Designing a nanobody against an acyl carrier protein

How does a binder grip a surface that offers mostly bare backbone, small side chains and scattered charges? On this acyl carrier protein from Actinomycetes, the site combines an extended N-terminal strand with a helix and tail at the C-terminus. Polar groups that lose their water need new partners, and nonpolar patches need side chains that fit them.

Target: MTASLVDKDELRKVIATTLDIDVDEVTDDAHFVQDLEVDSLMALEIAVTLEKRFQVKIDDTEMAGITSLTSTYELLCGLLAERAGR

Starting nanobody: EVQLVESGGGTVQPGGSLRLSCEVSGTNFRIYKMGWDRQAPGKQRELVATINIDGDTKYADSVKGRFAISRDKDKNTVYLEMNNLKPEDTAVYYCDVIYLDRSRGSLLYSWGQGTQVTVSS

Computed backbone of the complex, before any changes:
């Protein structure tokens, strides 16, 4: 028996929608600030969107990990694995 | 997707001991957390114990001091040592795993068919 907790492609779409850009621009290692011109307000909007959609809490130290699709996915995997296994 | 095989269940008298094992197999995966749940007849499935990749463990209050979870990192195997068993421990015990399927790019939660533990006087 298997349930999916998060898919990278789902996260890609969420980030692209939040930033109002094409999903193809959110490549695995594109840097949000340097490559996609994400500012601090947009980064906070990403964090709030992820907290609501995935029902997790992202604190200030974890915000530093929201720098690319890959780093954000790794952050979410860790948070969801801790929550699911309570 | 991974496959989980539980073993070690059986029938014991109150105060007895059992050791459950679960082997996780598959390709191209990374384990985040392993654990055991149980479901007694007419009850909801409940968490028994978990162990993460750092070796940190967590237990349900009802089993603390009596059960011990451990893992063999080389074999992707998790164990549950159950001591001082009580009739209320009677349940189907499920091995579960939270893992990254690298082929799918998905974080998945999987569990096995379960193994019966019966504690009767």
């Amino acid at each position: 028996m298997t349930a999916s907790l998060v898919d990278k492609d789902e996260l890609r779409k969420v980030i692209a929608t939040t930033l109002d850009i094409d999903v193809d621009e959110v490549t695995d290692d594109a840097h949000f600030v340097q490559d996609l011109e994400v500012d601090s307000l947009m980064a906070l909007e990403i964090a709030v969107t992820l907290e609501k959609r995935f029902q997790v809490k992202i604190d200030d130290t974890e915000m530093a990990g929201i720098t690319s699709l890959t780093s954000t996915y790794e952050l979410l995997c860790g948070l969801l694995a801790e929550r699911a296994g309570r | 997707e991974v496959q989980l095989v539980e073993s070690g269940g059986g029938t014991v008298q109150p105060g007895g001991s059992l050791r459950l094992s679960c082997e996780v197999s598959g390709t191209n995966f990374r384990i985040y957390k392993m654990g055991w749940d149980r479901q007694a007849p007419g009850k909801q499935r409940e968490l028994v114990a978990t162990i993460n990749i750092d070796g940190d463990t967590k237990y349900a209050d009802s089993v603390k001091g009596r059960f011990a979870i451990s893992r063999d990192k080389d074999k992707n195997t998790v164990y549950l040592e159950m001591n001082n068993l009580k009739p209320e421990d009677t349940a189907v015990y499920y091995c579960d795993v939270i893992y990254l399927d690298r082929s799918r790019g998905s974080l998945l939660y999987s569990w096995g068919q379960g193994t019966q533990v019966t504690v009767s006087s």

All structures and outcomes here are computed predictions, with no experimental check. Numbering is sequential along each chain and follows no antibody scheme.

At the start, the binder's CDR3 pairs backbone to backbone with the target's N-terminal strand, while CDR1 rests against the helix around target C77 and A81. Each variant is made from the running best and compared with it, and every edit is in the binder.

Variant 1. Provided G105D/L108Y is present, the binder's hold on the target is predicted to stay about the same. In CDR3, D105 keeps the glycine's backbone hydrogen bonds to target K8 and Y73 and adds packing against K8. Y108 covers target T2 and S4, as leucine did. The larger side chains seem to add little together, and neither is kept.

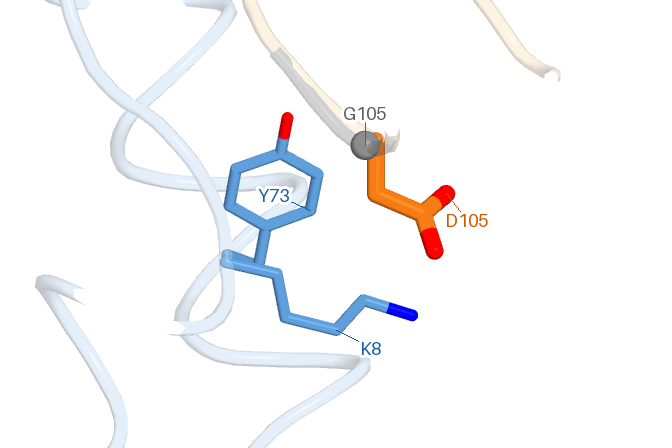
G105D beside target K8 and Y73, with the old side chain in gray, the new one in orange and target residues in blue. Here and below, any dashes link polar atoms that lie close in one sampled model; the description keeps to bonds found in a majority of the models.

Variant 2. Upon G105D/S106I, the complex is predicted to form more readily. Binder D105 again lies against target K8. Its CDR3 neighbor, I106, trades serine's hydrogen bond to target D7 for packing on that residue. Isoleucine's branched side chain favors an extended backbone, which may suit strand pairing, although this variant does not isolate it. Both edits enter the running best.

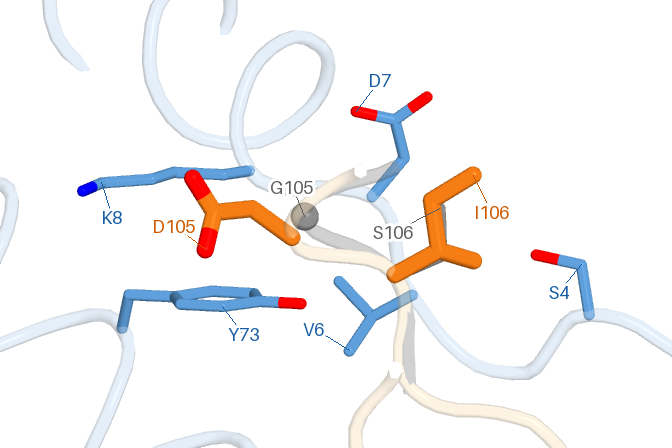
G105D/S106I with target D7, K8 and Y73.

Variant 3. Binding after L107F is predicted to be much weaker. In CDR3, L107 bonds to the backbone of target L5 and V6 and packs against both and C77, bridging strand and helix. With phenylalanine, no reliable pose emerges. The rigid ring probably fits poorly in that space, so leucine stays.

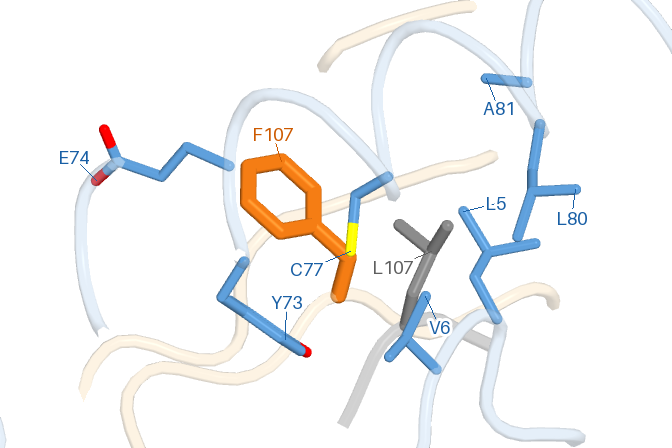
L107F among target L5, V6, Y73 and C77.

Variant 4. Versus the running best, the L108P variant is predicted to be a far weaker binder. L108 lies on target T2 and S4, between CDR3 residues that bond to the target's backbone. Proline restricts backbone geometry and could distort this pairing. The variant has no dependable docked position and is dropped.

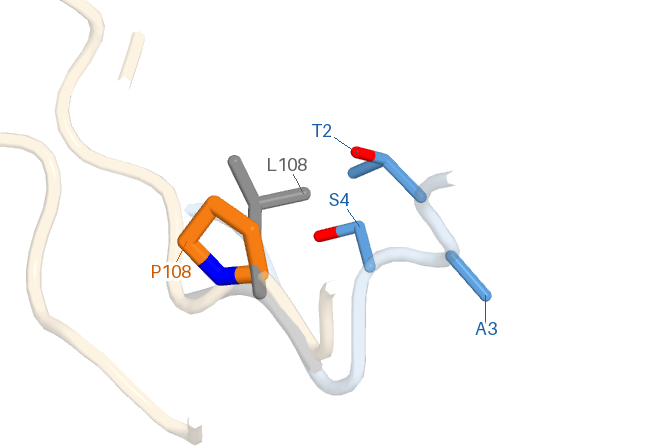
L108P beside target T2, A3 and S4.

Variant 5. With K33R applied, predicted binding is enhanced. In CDR1, the lysine hydrogen-bonded to the backbone of target A81 and E82 and packed on E82. Arginine bonds to the backbone of A81 and A84, plausibly because its broad guanidinium group suits the carbonyls where the helix ends. Binder Y109 also gains packing on target A84 and G85, while binder W111 loses it on T2. K33R is carried forward.

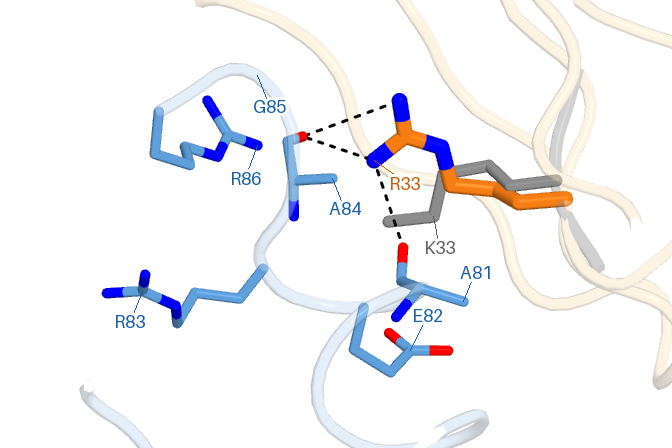
K33R near target A81, E82 and A84.

Variant 6. Provided D105E/L107A is present, the modelled hold on the target loosens sharply, and no credible pose remains. In the running best, binder D105 forms a salt bridge with target K8. Glutamate preserves that charge, whereas alanine removes most of the side chain packed against target L5, V6 and C77. Lost packing is the likelier cause, but the edits are not separated here. Both are discarded.

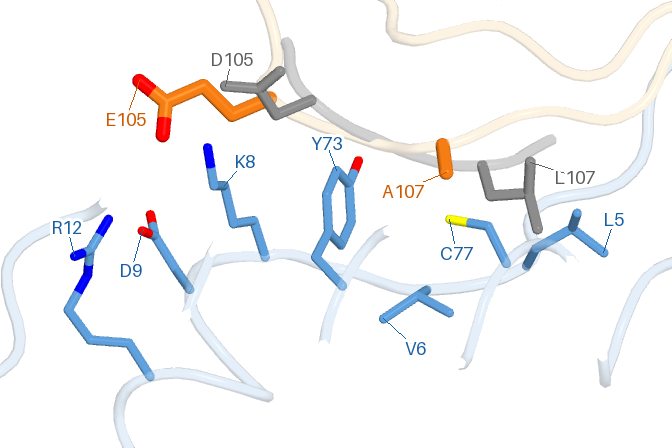
D105E/L107A with target L5, V6, K8 and C77.

Variant 7. Upon I106S, the complex is expected to form less readily. The restored serine hydrogen-bonds to target D7 and Y73, and binder L47 gains contact with target G85. However, binder R33 loses its bond to A81, L107 its bond to Y73, and Y32 its packing on G78. Isoleucine may therefore help seat the wider interface, which would outweigh a local hydrogen bond. It is retained.

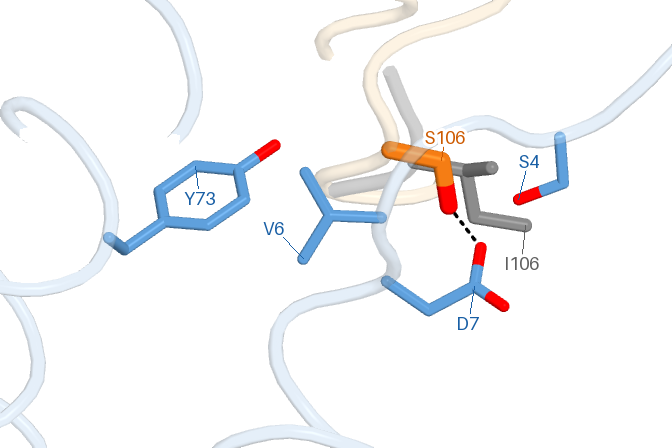
I106S beside target D7 and Y73.

Variant 8. Binding after R33A is computed to be much weaker. Alanine cannot reach the backbone of target A81 and A84 and makes no lasting contact. Binder Y109 also loses its packing on target A84 and G85, and small gains at binder T50 and I106 do not compensate. Arginine stays, apparently serving to hold the target's tail in place.

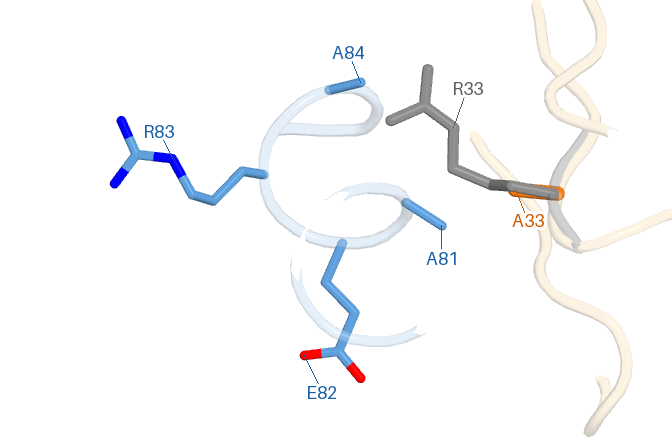
R33A near target A81, E82 and A84.

Variant 9. Versus the running best, the D105Y/Y109L variant is predicted to be the weaker binder. Binder Y105 keeps the backbone bonds and packing but gives up the salt bridge to target K8. In CDR3, L109 still pairs with target A3 and touches L5, yet no longer covers A84 and G85. Either loss could be responsible, and neither edit is kept.

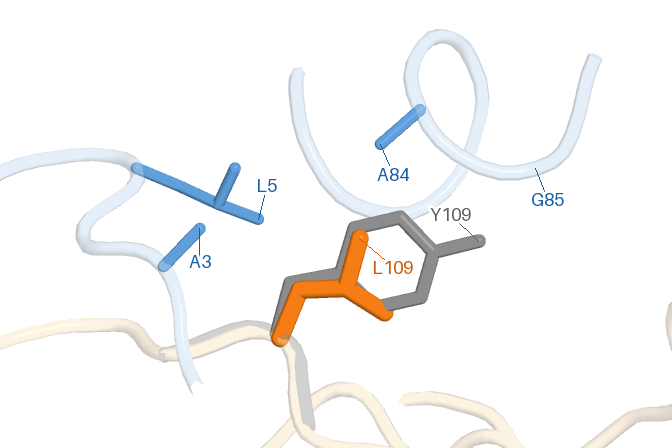
Y109L with target A3, L5, A84 and G85.

Variant 10. With N52D applied, predicted binding is roughly maintained. In CDR2, N52 hydrogen-bonds to target E82. Aspartate brings a like charge and forms no persistent contact. The small effect suggests that this bond contributes little, and the running best is unchanged.

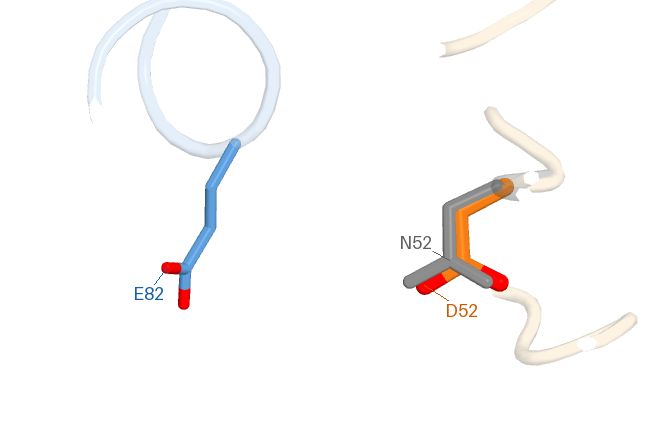
N52D beside target E82.

Variant 11. Provided I106L/L108Y is present, the binder's hold is predicted to loosen greatly, with no trustworthy pose. The original side chains pack on target D7 and on T2 and S4, respectively. Y108 appeared without net harm in variant 1, so suspicion falls on leucine, which branches farther from the backbone than isoleucine. The background differs, however, leaving the cause uncertain. The pair is rejected.

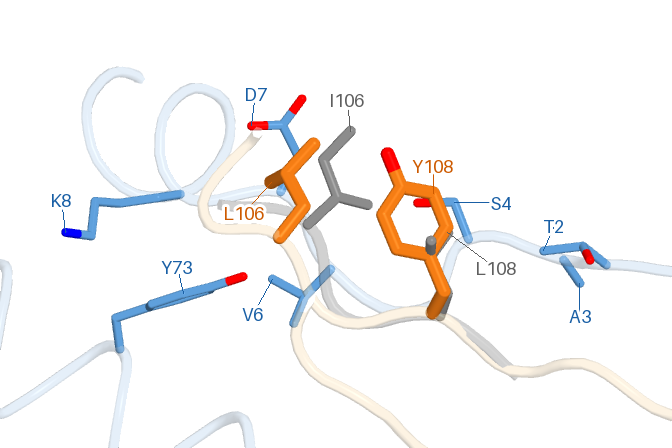
I106L/L108Y laid onto the earlier design's pose, with target T2, S4 and D7.

Variant 12. Upon Y32F/I98L, the complex is predicted to form far less readily. In CDR1, Y32 lies across target C77, G78 and A81, while I98 in CDR3 packs on target L5 and A81. Removing a hydroxyl and moving a branch are modest changes, yet no convincing pose survives. The contacts do not explain so large an effect, and both original residues stay.

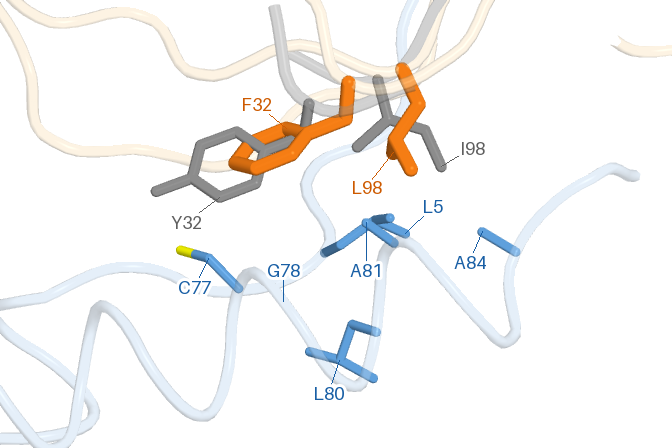
Y32F/I98L with target L5, C77, G78 and A81.

Variant 13. Binding after Y109W/S110K is predicted to be stronger. Binder W109 keeps the backbone bond to target A3 and packs on L5, A84 and G85. Next along CDR3, K110 gives up serine's hydrogen bond to target T2 and only grazes M1 and T2. Binder R33 and L47 gain packing on target A84 and G85, respectively. The broader ring may seat the tail better, though neither edit is tested alone. Both join the running best.

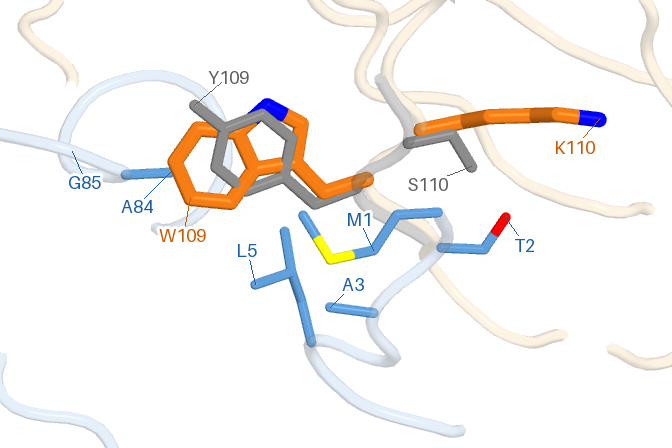
Y109W/S110K with target M1, T2, L5, A84 and G85.

Variant 14. Versus the running best, the L107H/K110H variant is expected to bind far more weakly, and its placement is unresolved. Binder K110 had little contact to lose, whereas H107 puts a polar ring where leucine meets target L5, V6 and C77. That mismatch is the more plausible cause, in line with the other replacements of L107. Neither edit is adopted.

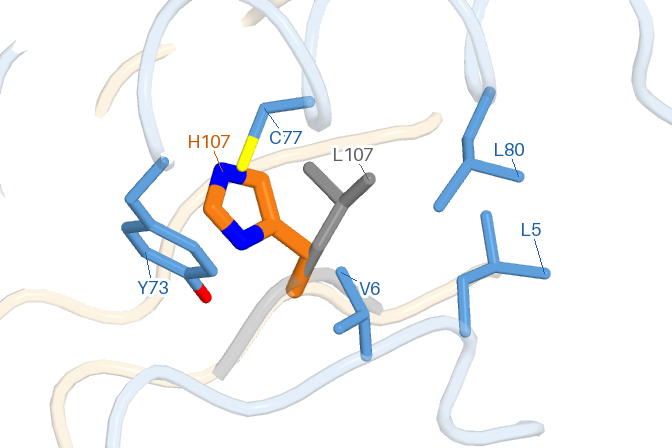
L107H laid onto the earlier design's pose, among target L5, V6 and C77.

Variant 15. With D105E applied, modelled binding is essentially maintained. Glutamate preserves the salt bridge to target K8 and the backbone bonds to K8 and Y73, though it also approaches the like charge of target D28. Either acid seems to serve, which points further toward L107A as the trouble in variant 6. Aspartate remains.

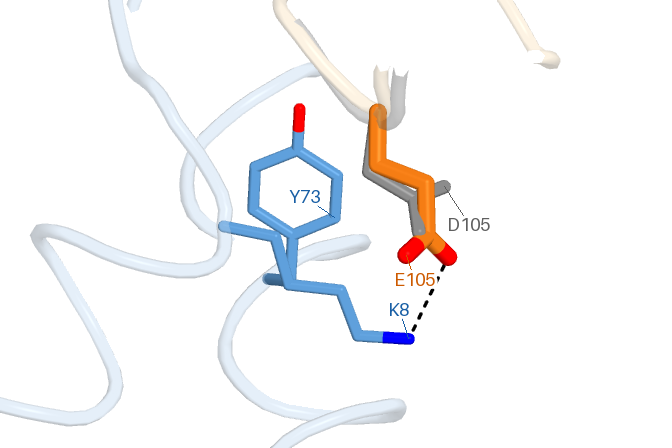
D105E beside target K8 and Y73.

Variant 16. Provided Y32R is present, the predicted hold on the target loosens drastically. Tyrosine lays a flat ring over target C77, G78 and A81, whose small side chains leave the helix surface accessible. A flexible, charged arginine is probably a poor cover for this patch. No well-defined pose is found, and tyrosine stays.

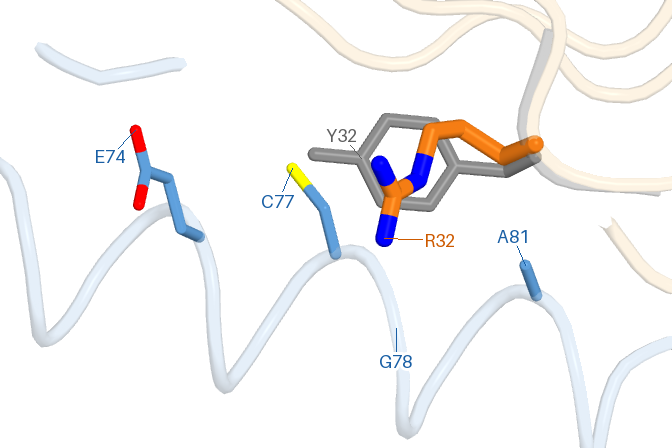
Y32R laid onto the earlier design's pose, near target C77, G78 and A81.

Variant 17. Upon I98L/W109S, the complex is computed to form much less readily, with no settled pose. Both binder positions pack on target L5. Serine removes the ring that also covers target A84 and G85, while leucine reshapes the contact with A81. I98L was also part of variant 12, so either edit may contribute. Both are dropped.

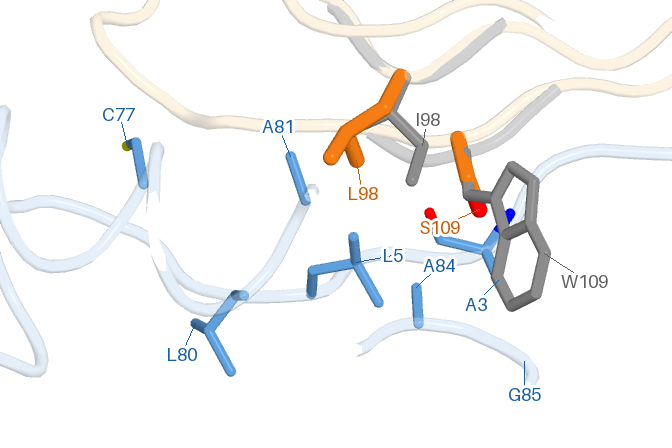
I98L/W109S laid onto the earlier design's pose, with target L5, A81, A84 and G85.

Variant 18. Binding after Y32D/I106M is predicted to be far weaker, and the binder cannot be placed with confidence. Aspartate swaps the ring on target C77, G78 and A81 for a short, charged group. Methionine replaces the branched side chain on target D7 with a flexible one. Both changes could disturb the fit, and neither is carried forward.

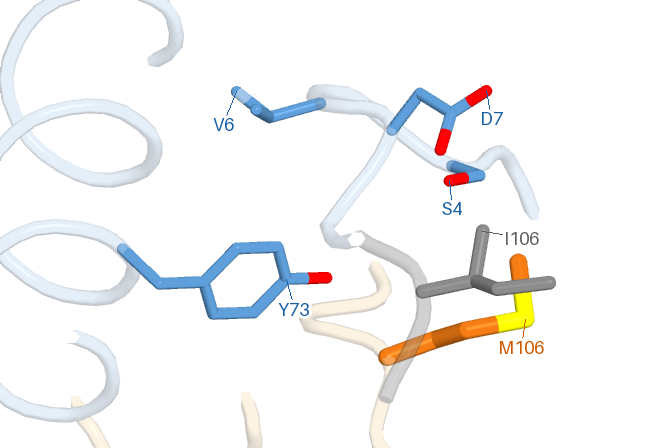
I106M near target V6, D7 and Y73.

Variant 19. Versus the running best, the I98R/L108V variant is predicted to be a much weaker binder. Arginine introduces charge where isoleucine meets the nonpolar target L5 and A81, and valine shortens the side chain over target T2 and S4. No reliable pose results. Burying a charge seems the greater cost, though it is not isolated. The running best stands.

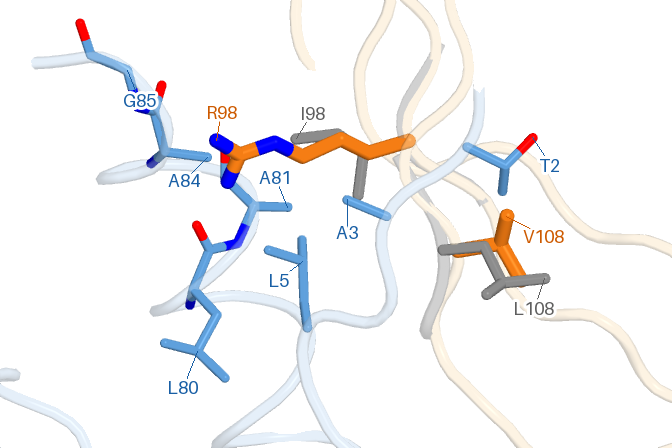
I98R/L108V laid onto the earlier design's pose, with target T2, L5 and A81.

The best design overall is variant 13, which carries K33R/G105D/S106I/Y109W/S110K. It is predicted to bind far better than the starting nanobody, and its interface is modelled with confidence.

Final nanobody: EVQLVESGGGTVQPGGSLRLSCEVSGTNFRIYRMGWDRQAPGKQRELVATINIDGDTKYADSVKGRFAISRDKDKNTVYLEMNNLKPEDTAVYYCDVIYLDRSRDILLWKWGQGTQVTVSS

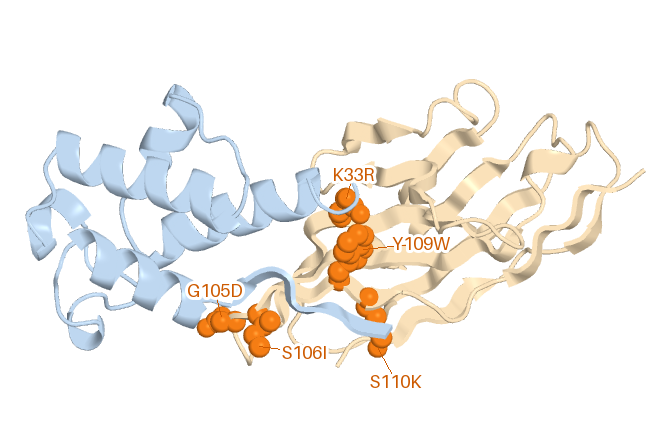
The final complex, with the target in pale blue, the binder in pale orange and the side chains that differ from the start as orange spheres.

For this target, the predictions favor a CDR3 that pairs with the N-terminal strand through binder positions 105, 107 and 109, continued by framework W111. They favor isoleucine at 106 and leucine at 107, where strand meets helix. Position 109 appears to want a large aromatic spanning target L5 and the tail, while either acid at 105 can pair with target K8. On the helix, they favor tyrosine at binder position 32 and arginine at 33, which reaches the backbone of target A81 and A84. Isoleucine at 98 is best retained, although it was only ever changed alongside other residues.

The predictions argue against proline within the paired strand, rings or truncation at 107, small side chains at 33 or 109, and charge against the nonpolar patch around target L5, C77 and A81. Side-chain hydrogen bonds from binder positions 52, 106 and 110 appear dispensable, so they are not worth keeping at the expense of backbone pairing and close packing.